Q: The target is a bacterial LamG-like jellyroll fold domain-containing protein, with the sequence MLRKTILYLTLVIFSTSFSAHAAKKGLVSAWLFEENGGDVIKDIVSGHDGEVKGTLKWVADGKMGKALQFPGKGDSYVRIDHDDVFNADPYSFVAWVKLNAASWQYIVWRNGDVWPEPKQLRHLDIWIHDADYPVFMWNAAQGNGRIDGKTIIADGNWHHIAKIYDGKKVQMYVDGKLDGEEPSGGELVQNVSPIWIGARPGNVAATGLFDEVGFFKEALSEKELNDVMKTGLAEYAAVEASGKTTTTWGLLKSTK

The starting nanobody, numbered sequentially like the target, is QVQLQESGGGLVQPGGSLRLSCAASGRISENYIMSWFRQAPGKEREFVATALNGDTDTFYADSVQGRFTVSRDNAKNTVYLQMNSLKPEDTAVYYCAIQQWDSDDTSEVYWGQGTQVTVSS

Folding the sequences together gives this model.
């Protein structure tokens, strides 16, 4: 019977790939910048695709595969429309960046500074200080918070930046190492803002390369973050997308 | 300090159109957002619209979506509101606001004096 043959192969693959398959959970979206053209940045996990605004350049020498070059102009960025999943509590945001020293820059802006009123509704807000280190800012139920990083990252080299929010604290990781943490001040405020990658639109913008941008609806541990950083989102997203059905042959090949 | 000058308000019949303008002057940072708000008699001030990047990345209150169009001219530090298909419930004082950031990502908000829009037969 054809089902018995498939079941036999599944059992063999299951035993060899068990430890590799115990990988990260909670991945919501992954933008890998592998399209090498066009104005659509695919979310290969959940379909929260990004739209290119202005002029961005595709480059072959990314951190993992290809990457997207941001010119440091406020009219050039990626917009990802709002979805309620991006108000997750907890959550993690990760990105690889290779930024020039260009003073004030934005990596990601998701806050409702003007919606529904002129106030700060910072939920996911990562920018680069004039001294070229990362800054996280947020608003929460019992106060506002900020982390100024200790590591210079806008230095022309690839760096991995992660924001980890576990419901009680916010942590900044740079290159898989804790670079700062603060109490959250309660629940982070929610908003209906798009995610903007590489700029506050019309305003502060990043100069450099972006690769491997991801959003998780869980607080990654340091070990999990380092696994994501080393493995990349593509391999993790492939496991999430394929589920359990036809992965028998794929797992056998990938687990060598 | 920042000064905001609204113009273009007035009396209009239902179904009519108006175009509001608001120009900012003074010490304008290179990083700002301009927005429209309104306050009807006996109500709280409410958000109407904003444009983050020219005429793209625009946001509207549900009550005006599809009828109002916001745009921003960065070179002139000016925001516009084209109001079409006006209804009596659009009657309000319309306020322009500018929110601007310094290089430590700290912001201040300045408000205009307002311009009256009255939609009445």
């Amino acid at each position: 019977m054809l089902r018995k043959t498939i079941l036999y192969l599944t059992l063999v693959i299951f035993s060899t790939s068990f430890s590799a398959h115990a990988a990260k959970k909670g991945l919501v979206s992954a933008w890998l910048f592998e399209e090498n053209g066009g104005d659509v940045i695919k979310d290969i996990v959940s379909g929260h695709d990004g739209e290119v605004k202005g002029t961005l350049k595709w480059v072959a020498d990314g951190k993992m595969g290809k990457a997207l070059q941001f010119p440091g102009k406020g009219d050039s960025y990626v917009r990802i429309d709002h979805d309620d999943v991006f108000n997750a509590d907890p959550y993690s945001f990760v990105a690889w960046v290779k930024l020039n020293a260009a003073s004030w820059q934005y990596i990601v802006w998701r806050n409702g500074d003007v919606w529904p009123e002129p106030k700060q509704l910072r939920h996911l807000d990562i920018w680069i200080h004039d001294a070229d280190y990362p800054v996280f800012m947020w608003n929460a139920a019992q106060g506002n918070g900020r982390i100024d990083g200790k590591t210079i990252i806008a230095d022309g080299n690839w760096h991995h930046i992660a924001k980890i929010y576990d419901g009680k604290k916010v942590q900044m990781y740079v290159d898989g190492k804790l670079d700062g943490e603060e109490p959250s001040g309660g629940e982070l405020v929610q908003n209906v803002s798009p995610i903007w990658i590489g700029a506050r639109p019309g305003n502060v913008a990043a100069t450099g390369l972006f690769d491997e941008v991801g959003f998780f609806k869980e607080a990654l541990s340091e070990k999990e973050l380092n696994d994501v950083m080393k493995t990349g989102l593509a391999e993790y997203a492939a496991v999430e997308a394929s589920g359990k059905t036809t992965t028998t042959w794929g797992l056998l090949k990938s687990t060598k | 300090q920042v000064q905001l000058q609204e113009s273009g308000g007035g009396l209009v019949q239902p179904g009519g159109s108006l175009r509001l303008s608001c120009a900012a002057s003074g010490r304008i940072s290179e990083n700002y957002i301009m927005s429209w708000f309104r306050q009807a008699p006996g109500k709280e001030r409410e958000f109407v619209a904003t444009a983050l990047n020219g005429d793209t990345d625009t946001f509207y209150a549900d009550s005006v979506q599809g009828r109002f169009t916001v745009s921003r001219d960065n070179a002139k530090n000016t925001v516009y509101l084209q109001m079409n298909s006006l209804k009596p419930e659009d009657t309000a004082v319309y306020y322009c606001a500018i929110q601007q950031w310094d290089s430590d990502d700290t912001s201040e908000v300045y408000w205009g004096q307002g311009t009256q829009v009255t939609v009445s037969s």

A: All structures and binding effects here are predicted by computation, not measured in a laboratory.

Q: Would you keep the nanobody's L52N variant or drop it?

A: Drop it; predicted binding falls far below that of the starting design, our reference. Leu52 in CDR2 rests against the target's Trp196 and Pro201, while with asparagine the complex cannot be modelled reliably. A polar amide is probably a poor substitute for leucine between those nonpolar rings.

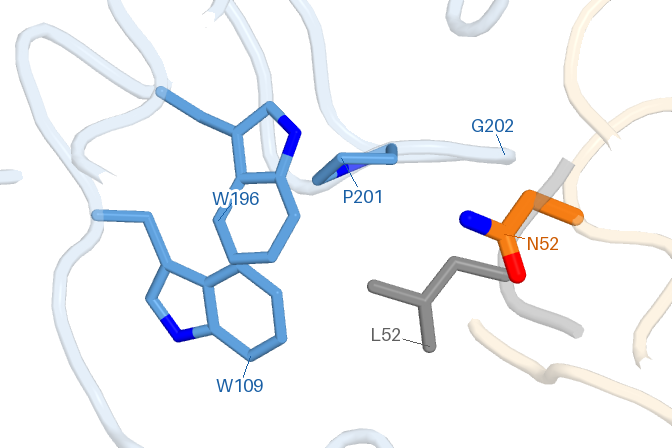
L52N is shown near the target's Trp196 and Pro201, with the old side chain gray, the new one orange and target residues blue. Each close-up shows one of several predicted models, with close polar atoms joined by dashes; the text counts only contacts that most of the models share.

Q: How does S107G affect affinity?

A: It has no discernible effect on predicted affinity. Ser107 in CDR3 hydrogen-bonds to the target's Gln120, whereas glycine makes no lasting contact. That bond seems dispensable, although contacts also shift around the binder's Asn31. The reference keeps serine.

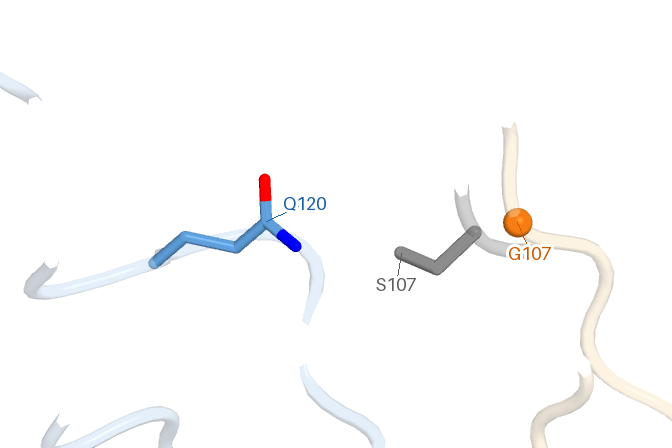
S107G is shown with the target's Gln120.

Q: What's the binding outcome of D57E?

A: No meaningful shift is predicted. Asp57 in CDR2 forms a salt bridge with the target's Arg79 and hydrogen-bonds to Tyr77 and Trp196. Glutamate preserves all of this and also reaches Pro201. The site appears to accept an acid of either length, and aspartate stays.

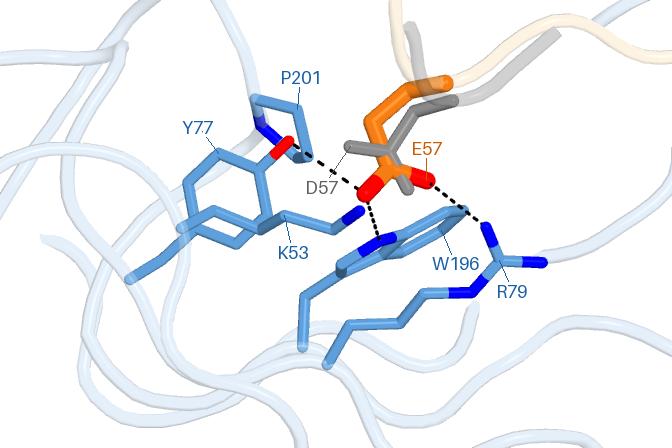
D57E is shown with the target's Tyr77, Arg79, Trp196 and Pro201.

Q: Is the nanobody a worse binder than the reference after D104T?

A: Yes, it is predicted to bind far worse. Asp104 in CDR3 holds the target's Arg146 through a salt bridge and a backbone hydrogen bond. Threonine loses both and only grazes the target's Trp104. Being neutral, it cannot complement the arginine's charge, which likely explains much of the loss.

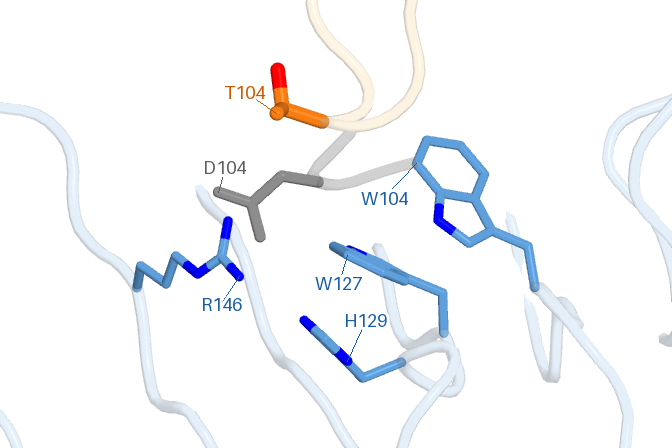
D104T is shown with the target's Trp104, Trp127, His129 and Arg146.

Q: Would you keep or drop D102V?

A: Drop it; modelled binding suffers badly. Asp102 in CDR3 only brushes the target's Trp104, yet the valine variant has no dependable bound arrangement. The contacts don't explain this. Perhaps aspartate supports a loop shape that branched, nonpolar valine disturbs.

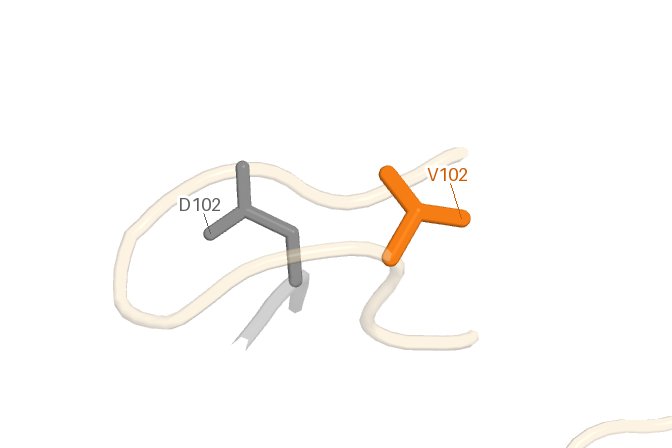
D102V is shown, with no target residue close enough to be drawn.

Q: Evaluate the effect of T50W on affinity.

A: Predicted affinity decreases sharply. Thr50 in CDR2 lies against the target's Trp115, and with tryptophan in its place the binder's position becomes uncertain. Aromatic rings can stack well, but there is probably no room for so large a side chain here.

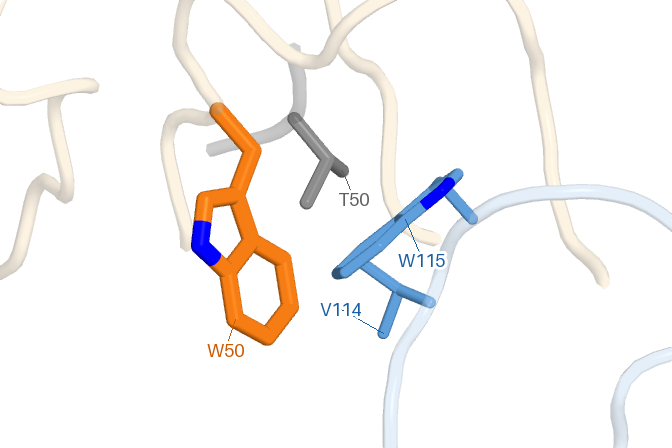
T50W is shown beside the target's Val114 and Trp115.

Q: What comes of S103G?

A: A large reduction in predicted binding. Ser103 in CDR3 hydrogen-bonds to the target's Asp130, while glycine makes only glancing contact with Trp104 and Trp127. The binder's Asp104 also loses its salt bridge to the target's Arg146, though the binder's Asp105 picks one up. Removing the side chain may both cost a contact and loosen the loop.

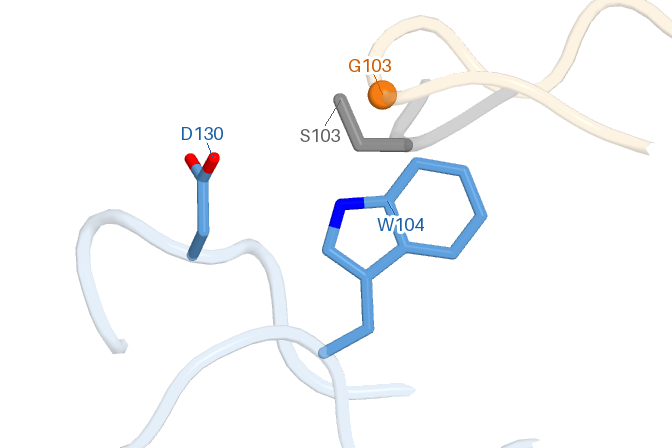
S103G is shown with the target's Trp104 and Asp130.

Q: Does S103D make it a worse binder than the reference?

A: Yes, far worse in the predictions, which give no trustworthy complex. Where serine offers a hydroxyl to the target's Asp130, aspartate would bring another negative charge, in a stretch of CDR3 that is already acidic. Repulsion is the likely cause.

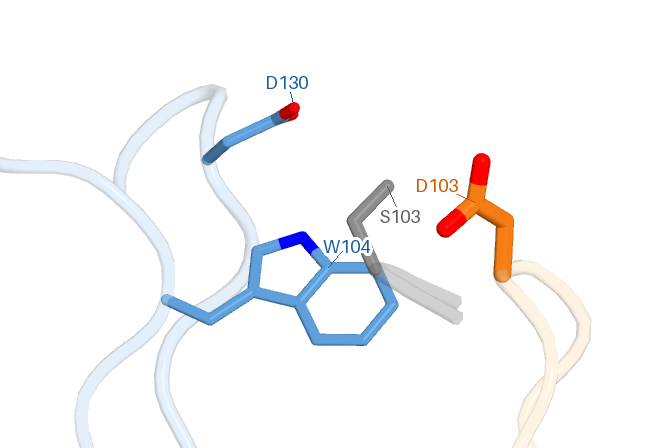
S103D is shown with the target's Trp104 and Asp130.

Q: Is D105E one to keep or drop?

A: Keep it; predicted binding improves, and this variant becomes the reference. Asp105 in CDR3 forms salt bridges with the target's Arg122 and Arg200 among Trp104, Tyr106 and Trp127, but sits near the like-charged Asp125. Glutamate retains the bridges and the hydrogen bond to Tyr106, gives up those to Trp127 and Arg122, and newly touches Met137. Its extra methylene may seat the charge better. Relief from Asp125 is a doubtful explanation, since that acid is still close in a later model with glutamate.

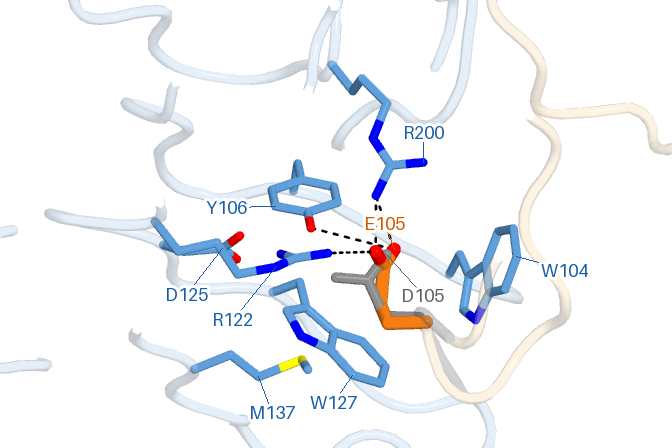
D105E is shown among the target's Tyr106, Arg122, Asp125, Trp127, Met137 and Arg200.

Q: What effect does I33Y have on affinity?

A: Predicted affinity increases, so Tyr33 joins Glu105 in the reference. Ile33 in CDR1 touches the target's Val114. Tyrosine lies against Trp109, Arg200 and Asn203, and hydrogen-bonds to Asn203 and the backbone of Pro201. A broad ring with a polar tip seems well suited to this partly aromatic, partly polar patch. Nearby, the binder's Asn31 also gains a hydrogen bond to the target's Asn203.

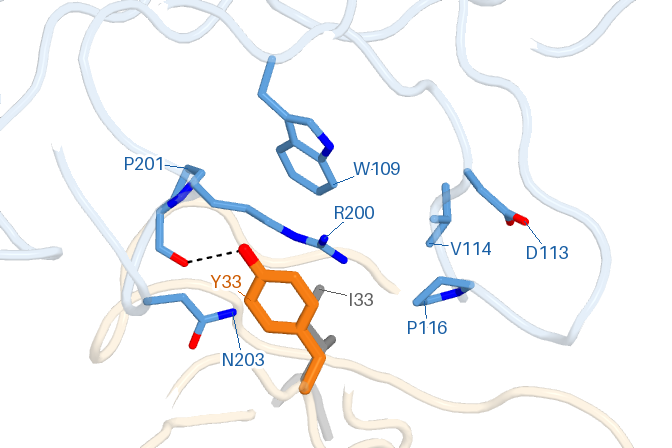
I33Y is shown with the target's Trp109, Val114, Arg200, Pro201 and Asn203.

Q: What's the binding outcome of S103I?

A: No meaningful shift in the predictions, so the reference stands. The binder's Ser103 now touches the target's Trp104 as well as bonding to Asp130. Isoleucine gives up the hydrogen bond but nestles against Trp104, His129 and Asp130. Added surface contact apparently makes up for the bond, something glycine cannot offer.

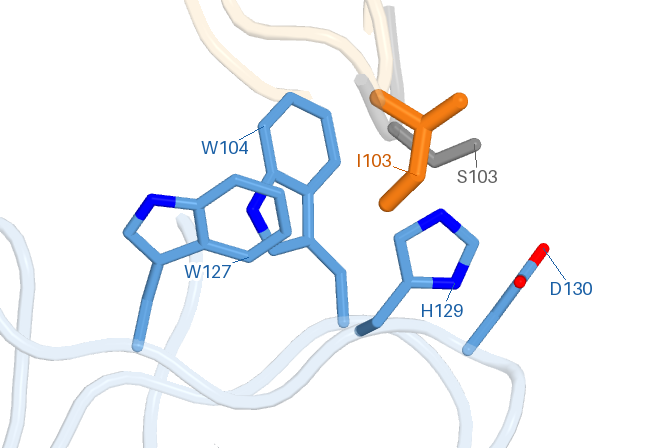
S103I is shown with the target's Trp104, His129 and Asp130.

Q: Does Q99V bind worse than the reference?

A: No, it is expected to bind about the same. Gln99 in CDR3 leans on the target's Trp115, and valine touches both Trp115 and Pro116. Meanwhile the binder's Tyr33 loses its hydrogen bond to the target's Asn203, so small gains and losses may cancel. Glutamine stays.

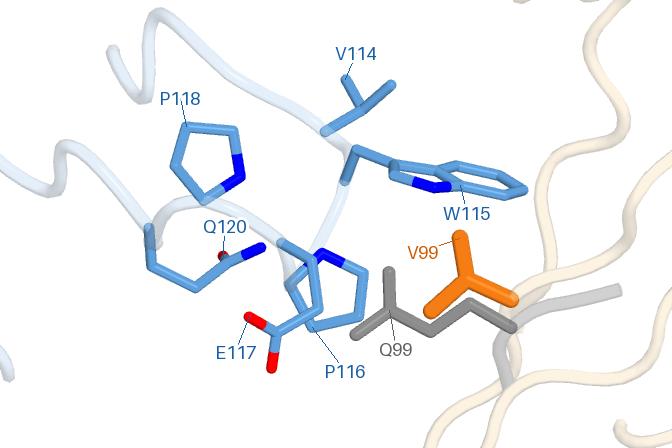
Q99V is shown beside the target's Trp115 and Pro116.

Q: Would you keep or drop Y33S?

A: Drop it; predicted binding suffers greatly. Serine holds no steady contact where the binder's Tyr33 meets the target's Trp109, Arg200, Pro201 and Asn203, and the binder's Asn31 loses touch with the target's Arg200 and its bond to Asn203. A hydroxyl seems to be of little use without the ring that fills the space and carries it to its partners.

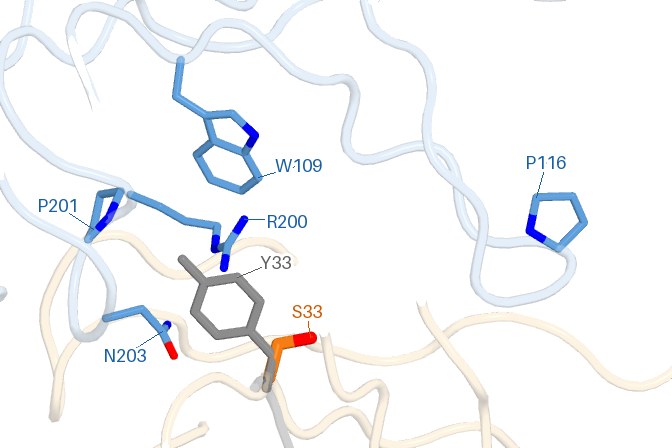
Y33S is shown with the target's Trp109, Arg200, Pro201 and Asn203.

Q: Evaluate the effect of S103R on affinity.

A: Computed affinity increases, and Arg103 enters the reference alongside Tyr33 and Glu105. Like serine, arginine touches the target's Trp104, but it replaces the hydrogen bond to Asp130 with a salt bridge. The gain comes despite several binder residues losing contact with the target's Trp115. Together, the swaps here suggest that this site needs a side chain, tolerates a neutral one, rejects an acid and rewards a positive charge.

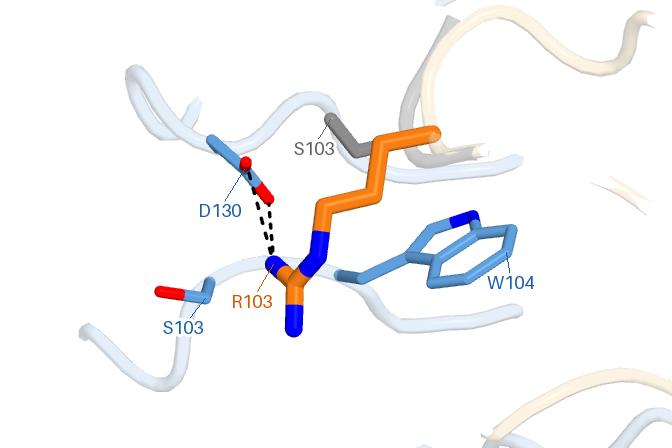
S103R is shown with the target's Trp104 and Asp130.

Q: What is the outcome of N31P?

A: A reduction in predicted binding. Asn31 in CDR1 sits against the target's Trp104, Arg200, Asn203 and Val204, and hydrogen-bonds to Tyr106 and Asn203. Proline keeps the surface contacts but loses the bonds, so filling the space is apparently not enough. Its rigid ring may also constrain the loop.

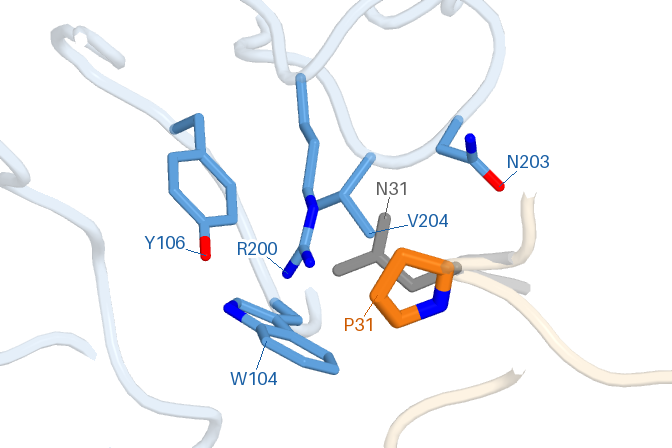
N31P is shown with the target's Trp104, Tyr106, Arg200, Asn203 and Val204.

Q: Is the nanobody a worse binder than the reference after Y33P?

A: Yes, it is modelled as binding far worse. Proline keeps none of the contacts that the binder's Tyr33 makes with the target's Trp109, Val114, Arg200, Pro201 and Asn203, and the binder's Asn31 again loses several of its own. As with serine, the side chain is probably too short to span this patch.

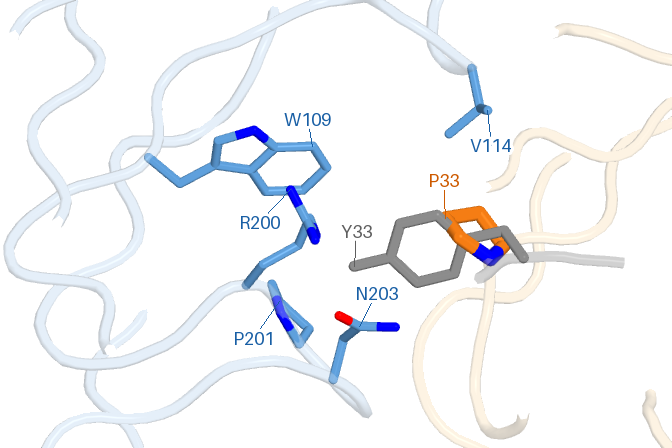
Y33P is shown with the target's Trp109, Val114, Arg200, Pro201 and Asn203.

Q: Which design comes out best overall?

A: The one carrying I33Y+S103R+D105E, which has a confidently modelled interface and is predicted to bind far better than the start. Its sequence is QVQLQESGGGLVQPGGSLRLSCAASGRISENYYMSWFRQAPGKEREFVATALNGDTDTFYADSVQGRFTVSRDNAKNTVYLQMNSLKPEDTAVYYCAIQQWDRDETSEVYWGQGTQVTVSS

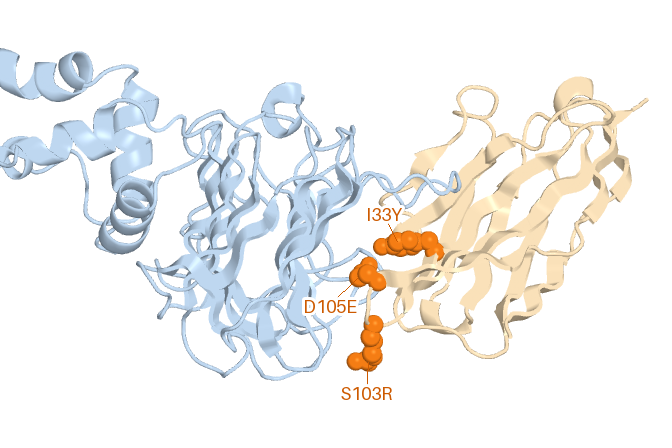
The whole final complex is shown with the target pale blue, the binder pale orange and the side chains that differ from the start as orange spheres.

Q: What does this target want from a binder?

A: In CDR3, the predictions favor matched charges: arginine at binder position 103 for the target's Asp130, aspartate at 104 for its Arg146, and glutamate at 105 between its Arg122 and Arg200. In CDR1, they favor tyrosine at 33, spanning the target's Trp109 and its loop from Arg200 to Asn203, with a hydrogen-bonding asparagine at 31. In CDR2, they favor nonpolar leucine at 52 against the target's Trp196 and Pro201, compact threonine at 50, and either acid at 57 facing its Arg79.

Binder positions 99 and 107 look more forgiving, though each rests on a single swap. The predictions argue against small side chains at 33, proline at 31, great bulk at 50, a polar amide at 52, glycine or an acid at 103, and loss of the charge at 104. They also favor leaving the binder's Asp102 in place, even though it hardly meets the target.